Target, GD24071 from Cyclorrhapha: MQNASQNYFQRLKRRMTRLFVTTRWDDTIKRLMGTIERLGGYTCKFGDDGVVTVSTVDRNKLRLVFKAHIIEMDGKILVDCRLSKGCGLEFKRRFIKIKNALEDIVLKGPTTWPIAIATNSVP

Starting nanobody, numbered sequentially along its chain: QVQLVESGGGLVQPGGSLRLSCAASGFTLDRYSMGWFRQDPGKEREFVAALLSVIDYRAYADSVKGRFTISRDNAKNTLYLQMNNPKPEDTAVYYCARPRHSGFSKKLERFAYWGQGTQVTVSS

In silico complex, binder last:
Amino acid sequence: MQNASQNYFQRLKRRMTRLFVTTRWDDTIKRLMGTIERLGGYTCKFGDDGVVTVSTVDRNKLRLVFKAHIIEMDGKILVDCRLSKGCGLEFKRRFIKIKNALEDIVLKGPTTWPIAIATNSVP
Amino acid sequence: QVQLVESGGGLVQPGGSLRLSCAASGFTLDRYSMGWFRQDPGKEREFVAALLSVIDYRAYADSVKGRFTISRDNAKNTLYLQMNNPKPEDTAVYYCARPRHSGFSKKLERFAYWGQGTQVTVSS
Repeated sequence: MQNASQNYFQRLKRRMTRLFVTTRWDDTIKRLMGTIERLGGYTCKFGDDGVVTVSTVDRNKLRLVFKAHIIEMDGKILVDCRLSKGCGLEFKRRFIKIKNALEDIVLKGPTTWPIAIATNSVP
Repeated sequence: QVQLVESGGGLVQPGGSLRLSCAASGFTLDRYSMGWFRQDPGKEREFVAALLSVIDYRAYADSVKGRFTISRDNAKNTLYLQMNNPKPEDTAVYYCARPRHSGFSKKLERFAYWGQGTQVTVSS
């Protein structure tokens, strides 16, 4: 019971902040950064490590930082967002707005992409 | 099928300028992160500059920041390295490079396609 409930919540958490997309890697970077800029209130930077770092101030005036990793695997592109600093609930609310704004490029439902990448979501 | 051909190398005096070109064929240059590397005899190639065209992101080695500029001309499918105020330490064979896969990196091992190189010599 508890093990199954904990695994279910862990899977939901990973799915909620991870997106499979239909666009190529470079187009995904451009679309993600452009979308975040249009939403406003963010500092959005691409770095030498190939990671997009997104910063803002949450409703409680606290710094919120998360990082998006865009990974090419088996012909598909994964956008994996991870909280770096700040409140987890505020991060999830911001992620939902970003995901909704990217809805036209998000793959719906299961793909051929293997479950094995779930190990990359463990900090 | 993928080819990169560098040109524009030569002898330059300190404080002068030189522009290197890299003609690309077999792929569209703006779809990949492109890099310039250089190599002294007996040493490994070292990173000089990289460009990710879709977001106009440019990265430079600390030793060339403010002096070198990477750019491209998509109509000619050509990458450039503008070398201003070169120093004797910039003397090397310069290589244009493309990674095998999508992604951005400054690391030598991520690049799979290379040109033949063009010699730049900065007189002392």

All structures here are computer models, and every binding outcome is a prediction drawn from them rather than a measurement.

## Candidate 1: Lysine at 57

Tyr57→Lys, in the binder's CDR2, was predicted to be severely damaging relative to the starting design, the initial reference. Tyrosine had rested against the target's Phe46 and Gly47 and hydrogen-bonded to the side chain and backbone of Asp48. With lysine, no reliable complex emerged, suggesting that a charge complementary to Asp48 could not replace the ring and hydroxyl.

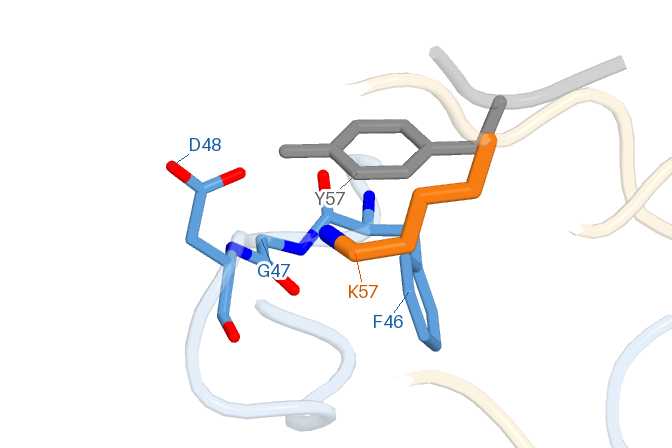
Tyr57→Lys overlaid on the reference pose, with the old side chain gray, the new one orange and target Phe46, Gly47 and Asp48 blue. These views use one predicted model apiece and draw its polar contacts as dashes; only those that persist from model to model count as bonds in the text.

## Candidate 2: Valine at 106

In CDR3, Lys106→Val was computed to be favorable and became the reference. Valine gave up a salt bridge to the target's Asp48 but still touched that residue, while the binder's Phe104 gained contact with target Gly50. Exposed salt bridges often contribute little, and the ring's extra packing may have mattered more.

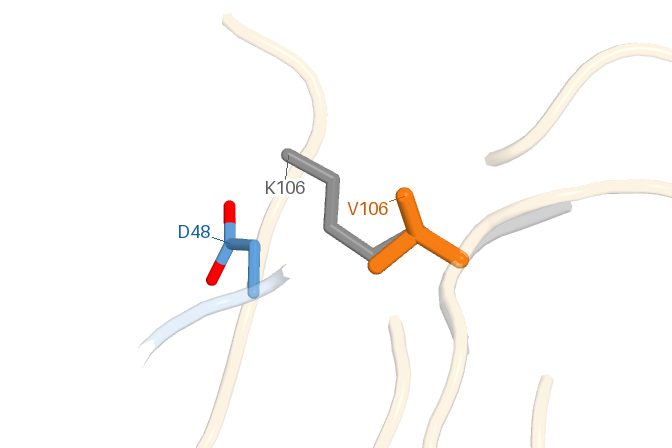
Lys106→Val beside target Asp48.

## Candidate 3: Tryptophan at 104

Phe104→Trp, also in CDR3, was predicted to be tolerated, with no real gain, and was not kept. The larger ring retained the target's Phe46, Asp48 and Gly50, reached Trp25 and hydrogen-bonded to the Asp48 backbone. However, binder Ser102 lost touch with Trp25, and binder Val106 with Asp48, perhaps canceling the benefit.

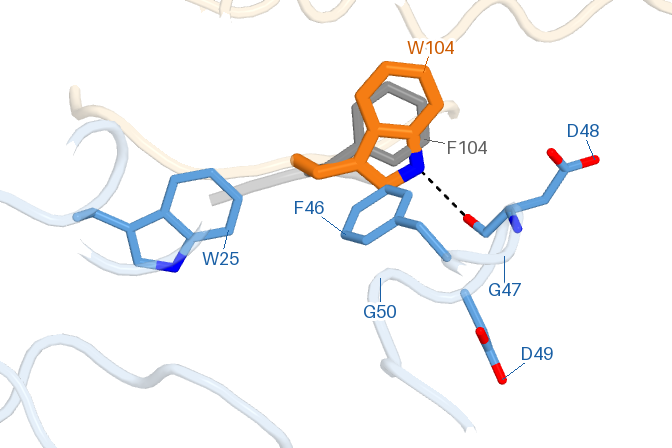
Phe104→Trp among target Trp25, Phe46, Asp48 and Gly50.

## Candidate 4: Tyrosine at 54

The CDR2 swap Val54→Tyr was computed to be strongly unfavorable, so valine stayed. It had sat against Asp26 on the target's helix, whereas the tyrosine variant could not be placed convincingly. A long aromatic side chain probably needed more room than the helix allowed.

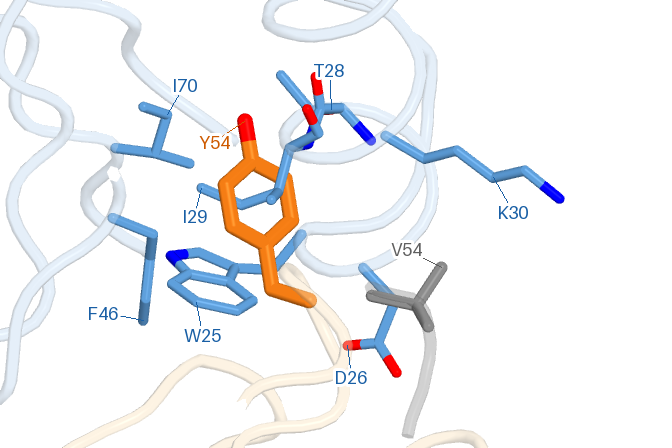
Val54→Tyr overlaid on the reference pose near target Asp26, Ile29 and Lys30.

## Candidate 5: Valine at 57

Tyr57→Val was predicted to be highly damaging, and the reference stood. The binder's position on the target became uncertain. Valine cannot make tyrosine's side-chain hydrogen bonds to target Asp48, and was likely too short to cover Phe46 and Gly47.

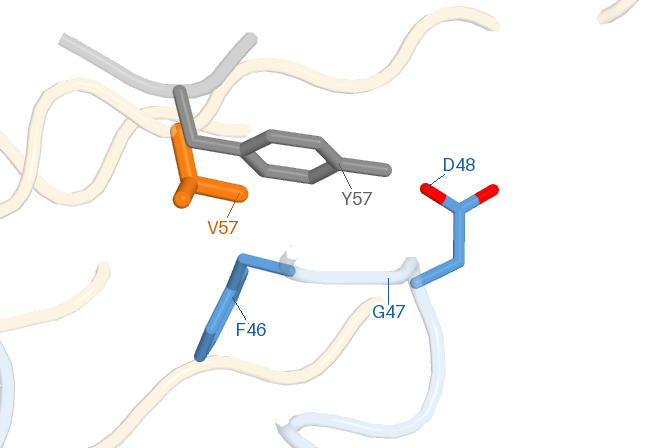
Tyr57→Val overlaid on the reference pose by target Phe46, Gly47 and Asp48.

## Candidate 6: Isoleucine at 57

Tyr57→Ile was computed to be very unfavorable and was dropped. Like valine, it yielded no dependable binding geometry. An extra carbon supplied neither a flat face for the target's Phe46 and Gly47 nor a polar tip for Asp48, so hydrophobicity alone seemed insufficient.

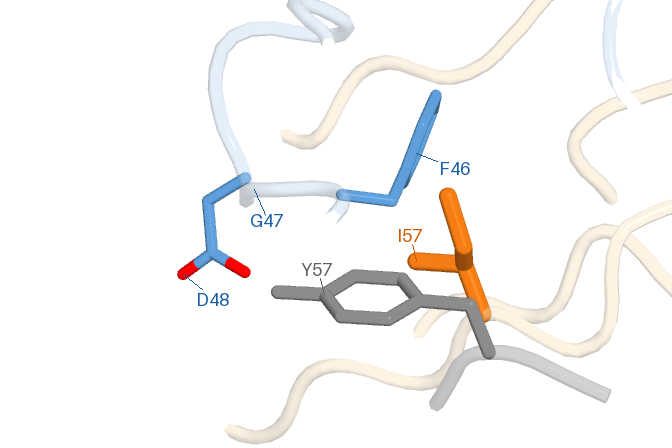
Tyr57→Ile overlaid on the reference pose by target Phe46, Gly47 and Asp48.

## Candidate 7: Tyrosine at 103

Gly103→Tyr in CDR3 was predicted to be advantageous and joined Val106 in the new reference. Glycine had only grazed the target's Trp25, while tyrosine lay against it, plausibly covering exposed aromatic surface.

Neighboring contacts shifted too. Binder Ser102 left target Trp25 and Glu72 to settle against Asp26 and hydrogen-bond to its backbone, and binder Phe104 traded target Gly50 for Trp25. The gain may have reflected this whole rearrangement.

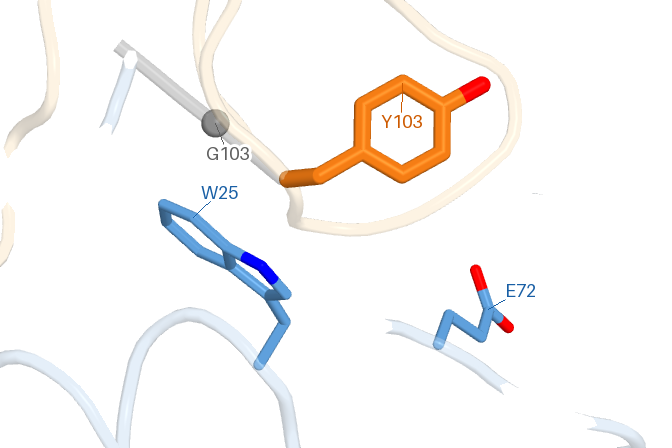
Gly103→Tyr beside target Trp25 and Glu72.

## Candidate 8: Phenylalanine at 102

Next door in CDR3, Ser102→Phe was computed to be sharply unfavorable and was discarded. In the reference model, serine nestled against the target's Asp26, hydrogen-bonding to its side chain and to the backbone of Trp25 and Asp26. Phenylalanine gave no credible complex, probably being too bulky and nonpolar for this spot.

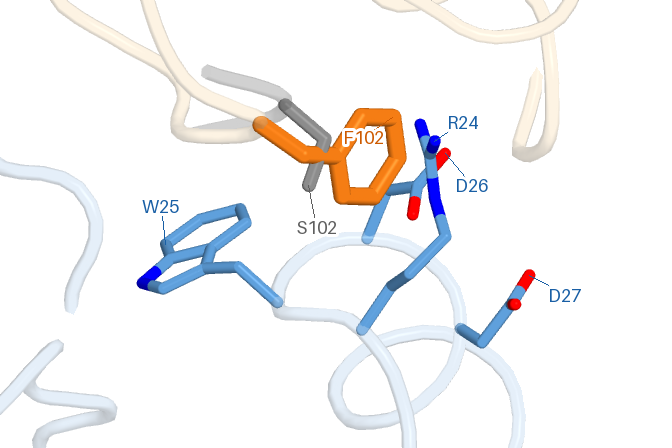
Ser102→Phe overlaid on the reference pose near target Arg24, Trp25, Asp26 and Asp27.

## Candidate 9: Tryptophan at 57

Tyr57→Trp was predicted to be heavily damaging, leaving the reference unchanged and the variant's docking unresolved. Tryptophan offered both an aromatic face and a hydrogen-bond donor, but in a different shape. Covering target Phe46 and Gly47 while bonding to Asp48 apparently depended on tyrosine's particular geometry.

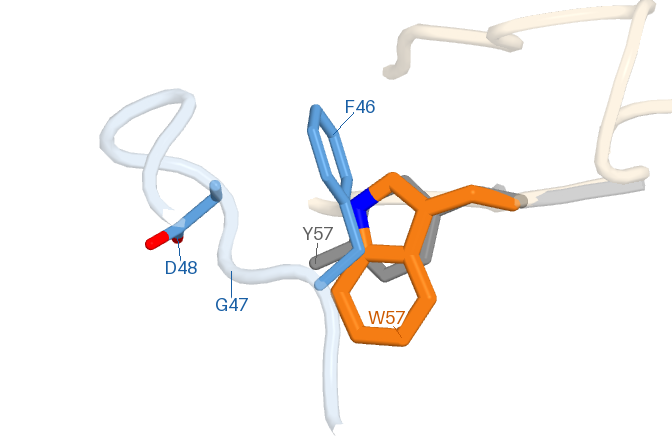
Tyr57→Trp beside target Phe46, Gly47 and Asp48.

## Candidate 10: Leucine at 104

Phe104→Leu was computed to be markedly unfavorable and went no further. Phenylalanine had spanned the target's Trp25, Phe46 and Asp48, and with leucine the model found no trustworthy arrangement. Since tryptophan had been tolerated, the position seemed to need a broad aromatic surface.

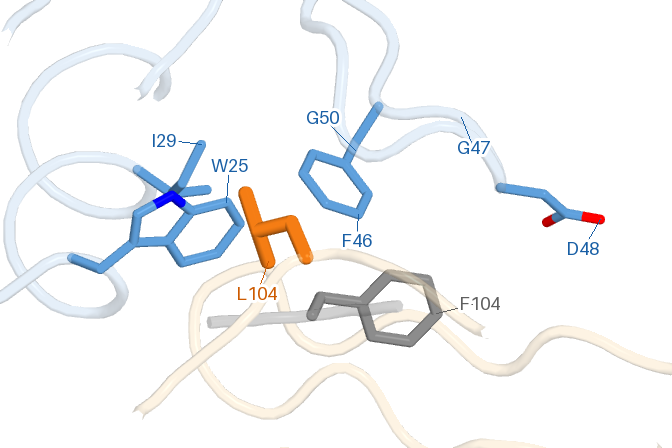
Phe104→Leu overlaid on the reference pose among target Trp25, Phe46 and Asp48.

## Candidate 11: Phenylalanine at 55

For Ile55→Phe in CDR2, the predicted effect was severely damaging, and isoleucine remained. It had fitted between the target's helix, at Ile29, Lys30 and Met33, and Phe46 on the strand. The variant had no well-defined placement, perhaps because a rigid ring overfilled that groove.

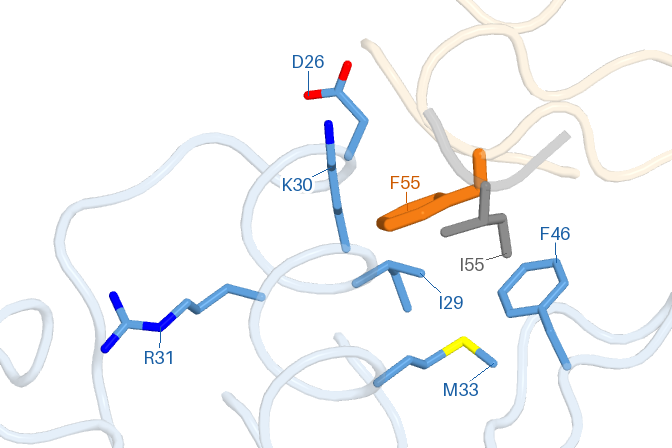
Ile55→Phe overlaid on the reference pose among target Ile29, Lys30, Met33 and Phe46.

## Candidate 12: Tryptophan at 102

Ser102→Trp was computed to be deeply unfavorable and was set aside. No convincing complex formed in the model. Although tryptophan can donate a hydrogen bond, its bulk presumably prevented the close approach serine had made to target Asp26 and the adjoining backbone.

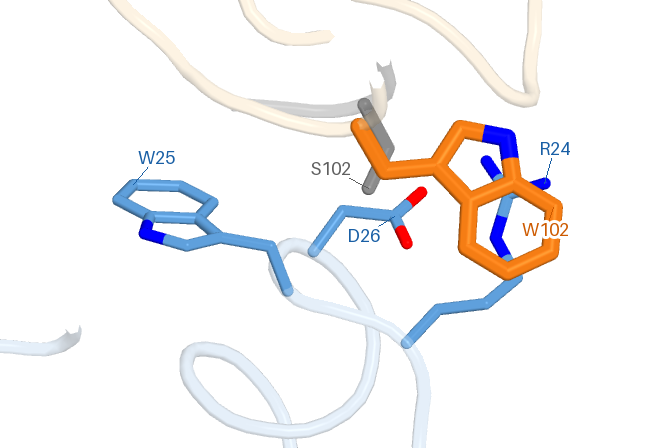
Ser102→Trp overlaid on the reference pose near target Arg24, Trp25 and Asp26.

## Candidate 13: Tryptophan at 104, beside Tyr103

This time Phe104→Trp was predicted to be advantageous, and it entered the reference alongside Tyr103 and Val106. Tryptophan kept phenylalanine's contacts with target Trp25 and Phe46, and exchanged packing against Asp48 for a hydrogen bond to its backbone. Binder Ile55 lost contact with target Ile29.

Only Tyr103 distinguished this candidate from the earlier attempt. With CDR3 already rearranged, the indole may have added its hydrogen bond at less cost to its neighbors. A neutral swap can be worth revisiting once its surroundings change.

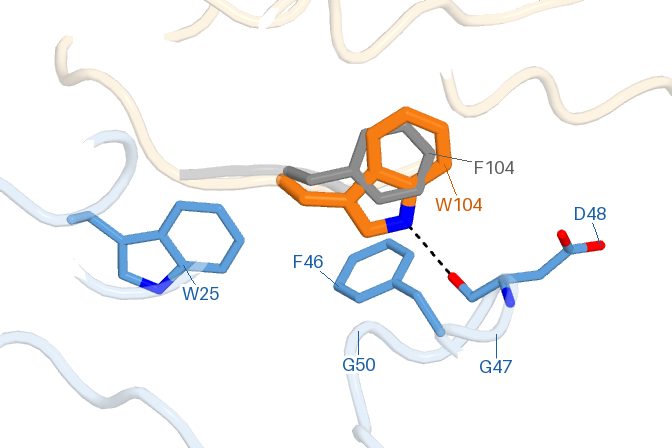
Phe104→Trp among target Trp25, Phe46, Asp48 and Gly50.

## Candidate 14: Aspartate at 57

Tyr57→Asp was computed to be strongly unfavorable and was not adopted. Without tyrosine's packing along target Phe46, Gly47 and Asp48, or its hydrogen bonds to Asp48, the binder again lacked a reliable placement. Repulsion from Asp48 may have contributed, but neutral and positive replacements had also fared badly, pointing to the loss of tyrosine itself.

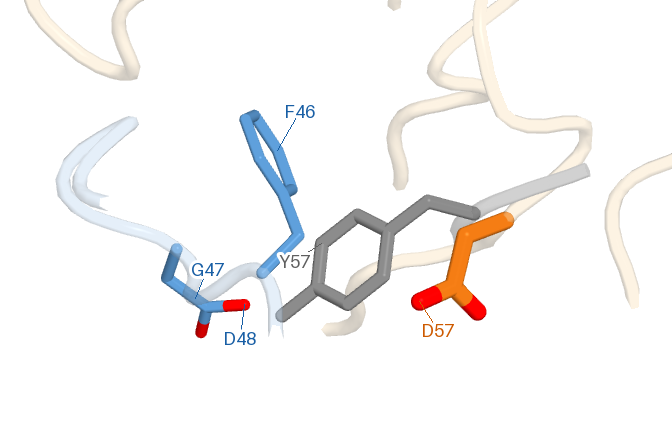
Tyr57→Asp overlaid on the reference pose by target Phe46, Gly47 and Asp48.

## Candidate 15: Proline at 103

Tyr103→Pro was predicted to be very damaging, so the reference held. Tyrosine had touched both Trp25 and Glu72 on the target, while proline reached only Trp25. Binder Ile55 regained target Ile29, but binder Ser102 lost its packing and hydrogen bonds with target Asp26. Proline's constrained backbone may have pulled its neighbor out of position.

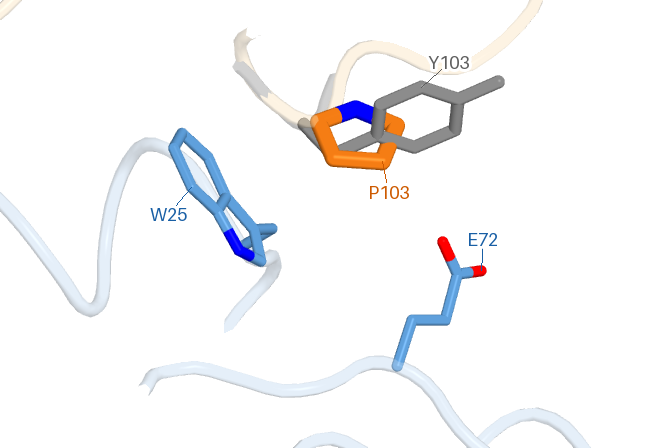
Tyr103→Pro beside target Trp25 and Glu72.

## Candidate 16: Asparagine at 102

Though chemically modest, Ser102→Asn was computed to be highly unfavorable, and serine was retained. Asparagine still touched target Asp26 and bonded to its side chain, but lost the backbone hydrogen bond. In CDR3, binder His101 also parted from target Glu72. New contacts, binder Ile55 with target Ile29 and binder Trp104 with target Gly50, did not compensate. Together with the aromatic swaps, this suggested that the site required smallness as well as polarity.

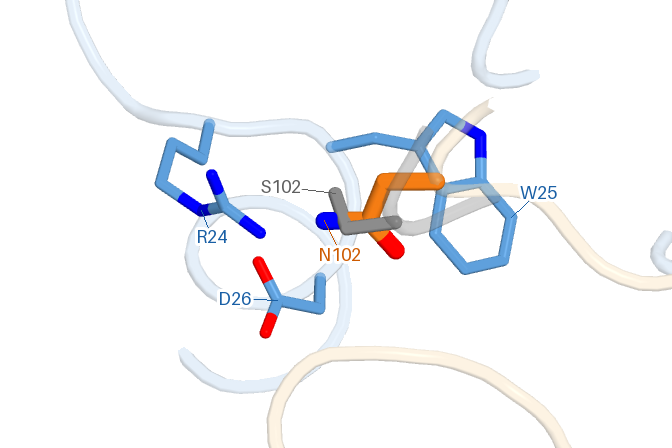
Ser102→Asn near target Arg24, Trp25 and Asp26.

## Candidate 17: Valine at 31

In CDR1, Arg31→Val was predicted to be severely damaging and was rejected. Arginine had formed salt bridges with the target's Asp26 and Asp27, and lay against Arg24 with a backbone hydrogen bond, despite their like charges. Valine left the complex poorly defined, suggesting that pairing with the aspartates outweighed any repulsion.

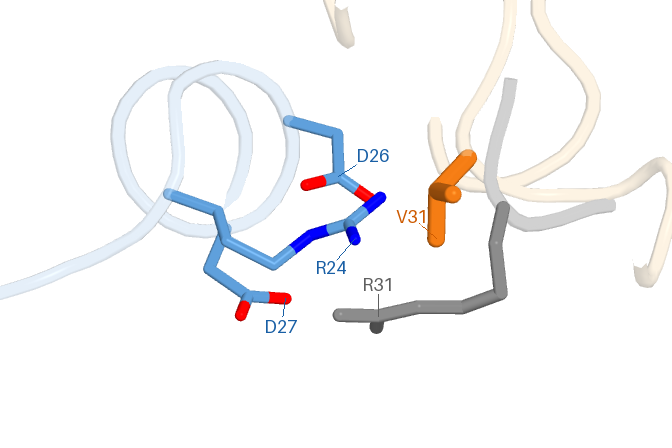
Arg31→Val overlaid on the reference pose near target Arg24, Asp26 and Asp27.

## What the target wants

The best design was candidate 13, carrying Gly103→Tyr, Phe104→Trp and Lys106→Val. It was computed to be far more favorable than the start, with a confidently modeled interface.

Final sequence: QVQLVESGGGLVQPGGSLRLSCAASGFTLDRYSMGWFRQDPGKEREFVAALLSVIDYRAYADSVKGRFTISRDNAKNTLYLQMNNPKPEDTAVYYCARPRHSYWSVKLERFAYWGQGTQVTVSS

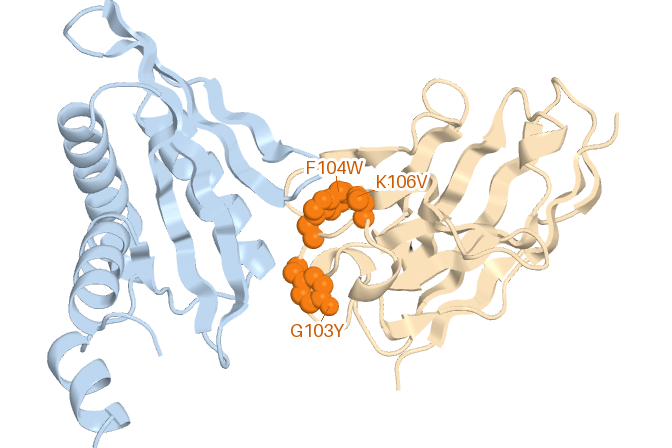
The final complex, with the target pale blue, the binder pale orange and the changed side chains as orange spheres.

The predictions favored aromatic cover for the target's Trp25 and Phe46: binder Tyr103 against Trp25, and binder Trp104 against both while bonding to the Asp48 backbone. In CDR2, they favored tyrosine specifically at 57, and compact aliphatic Val54 and Ile55 along the target's helix. Binder Leu52 also touched Trp25 and Phe46 but was never varied.

At the target's acidic Asp26 and Asp27, the models preferred a long, positive Arg31 on the binder, plus a small Ser102 able to hydrogen-bond to the Asp26 backbone. The salt bridge from binder position 106 appeared dispensable.

The predictions argued against aromatic bulk at binder positions 54, 55 and 102, even asparagine at 102, proline at 103, leucine at 104, and giving up Arg31 or Tyr57.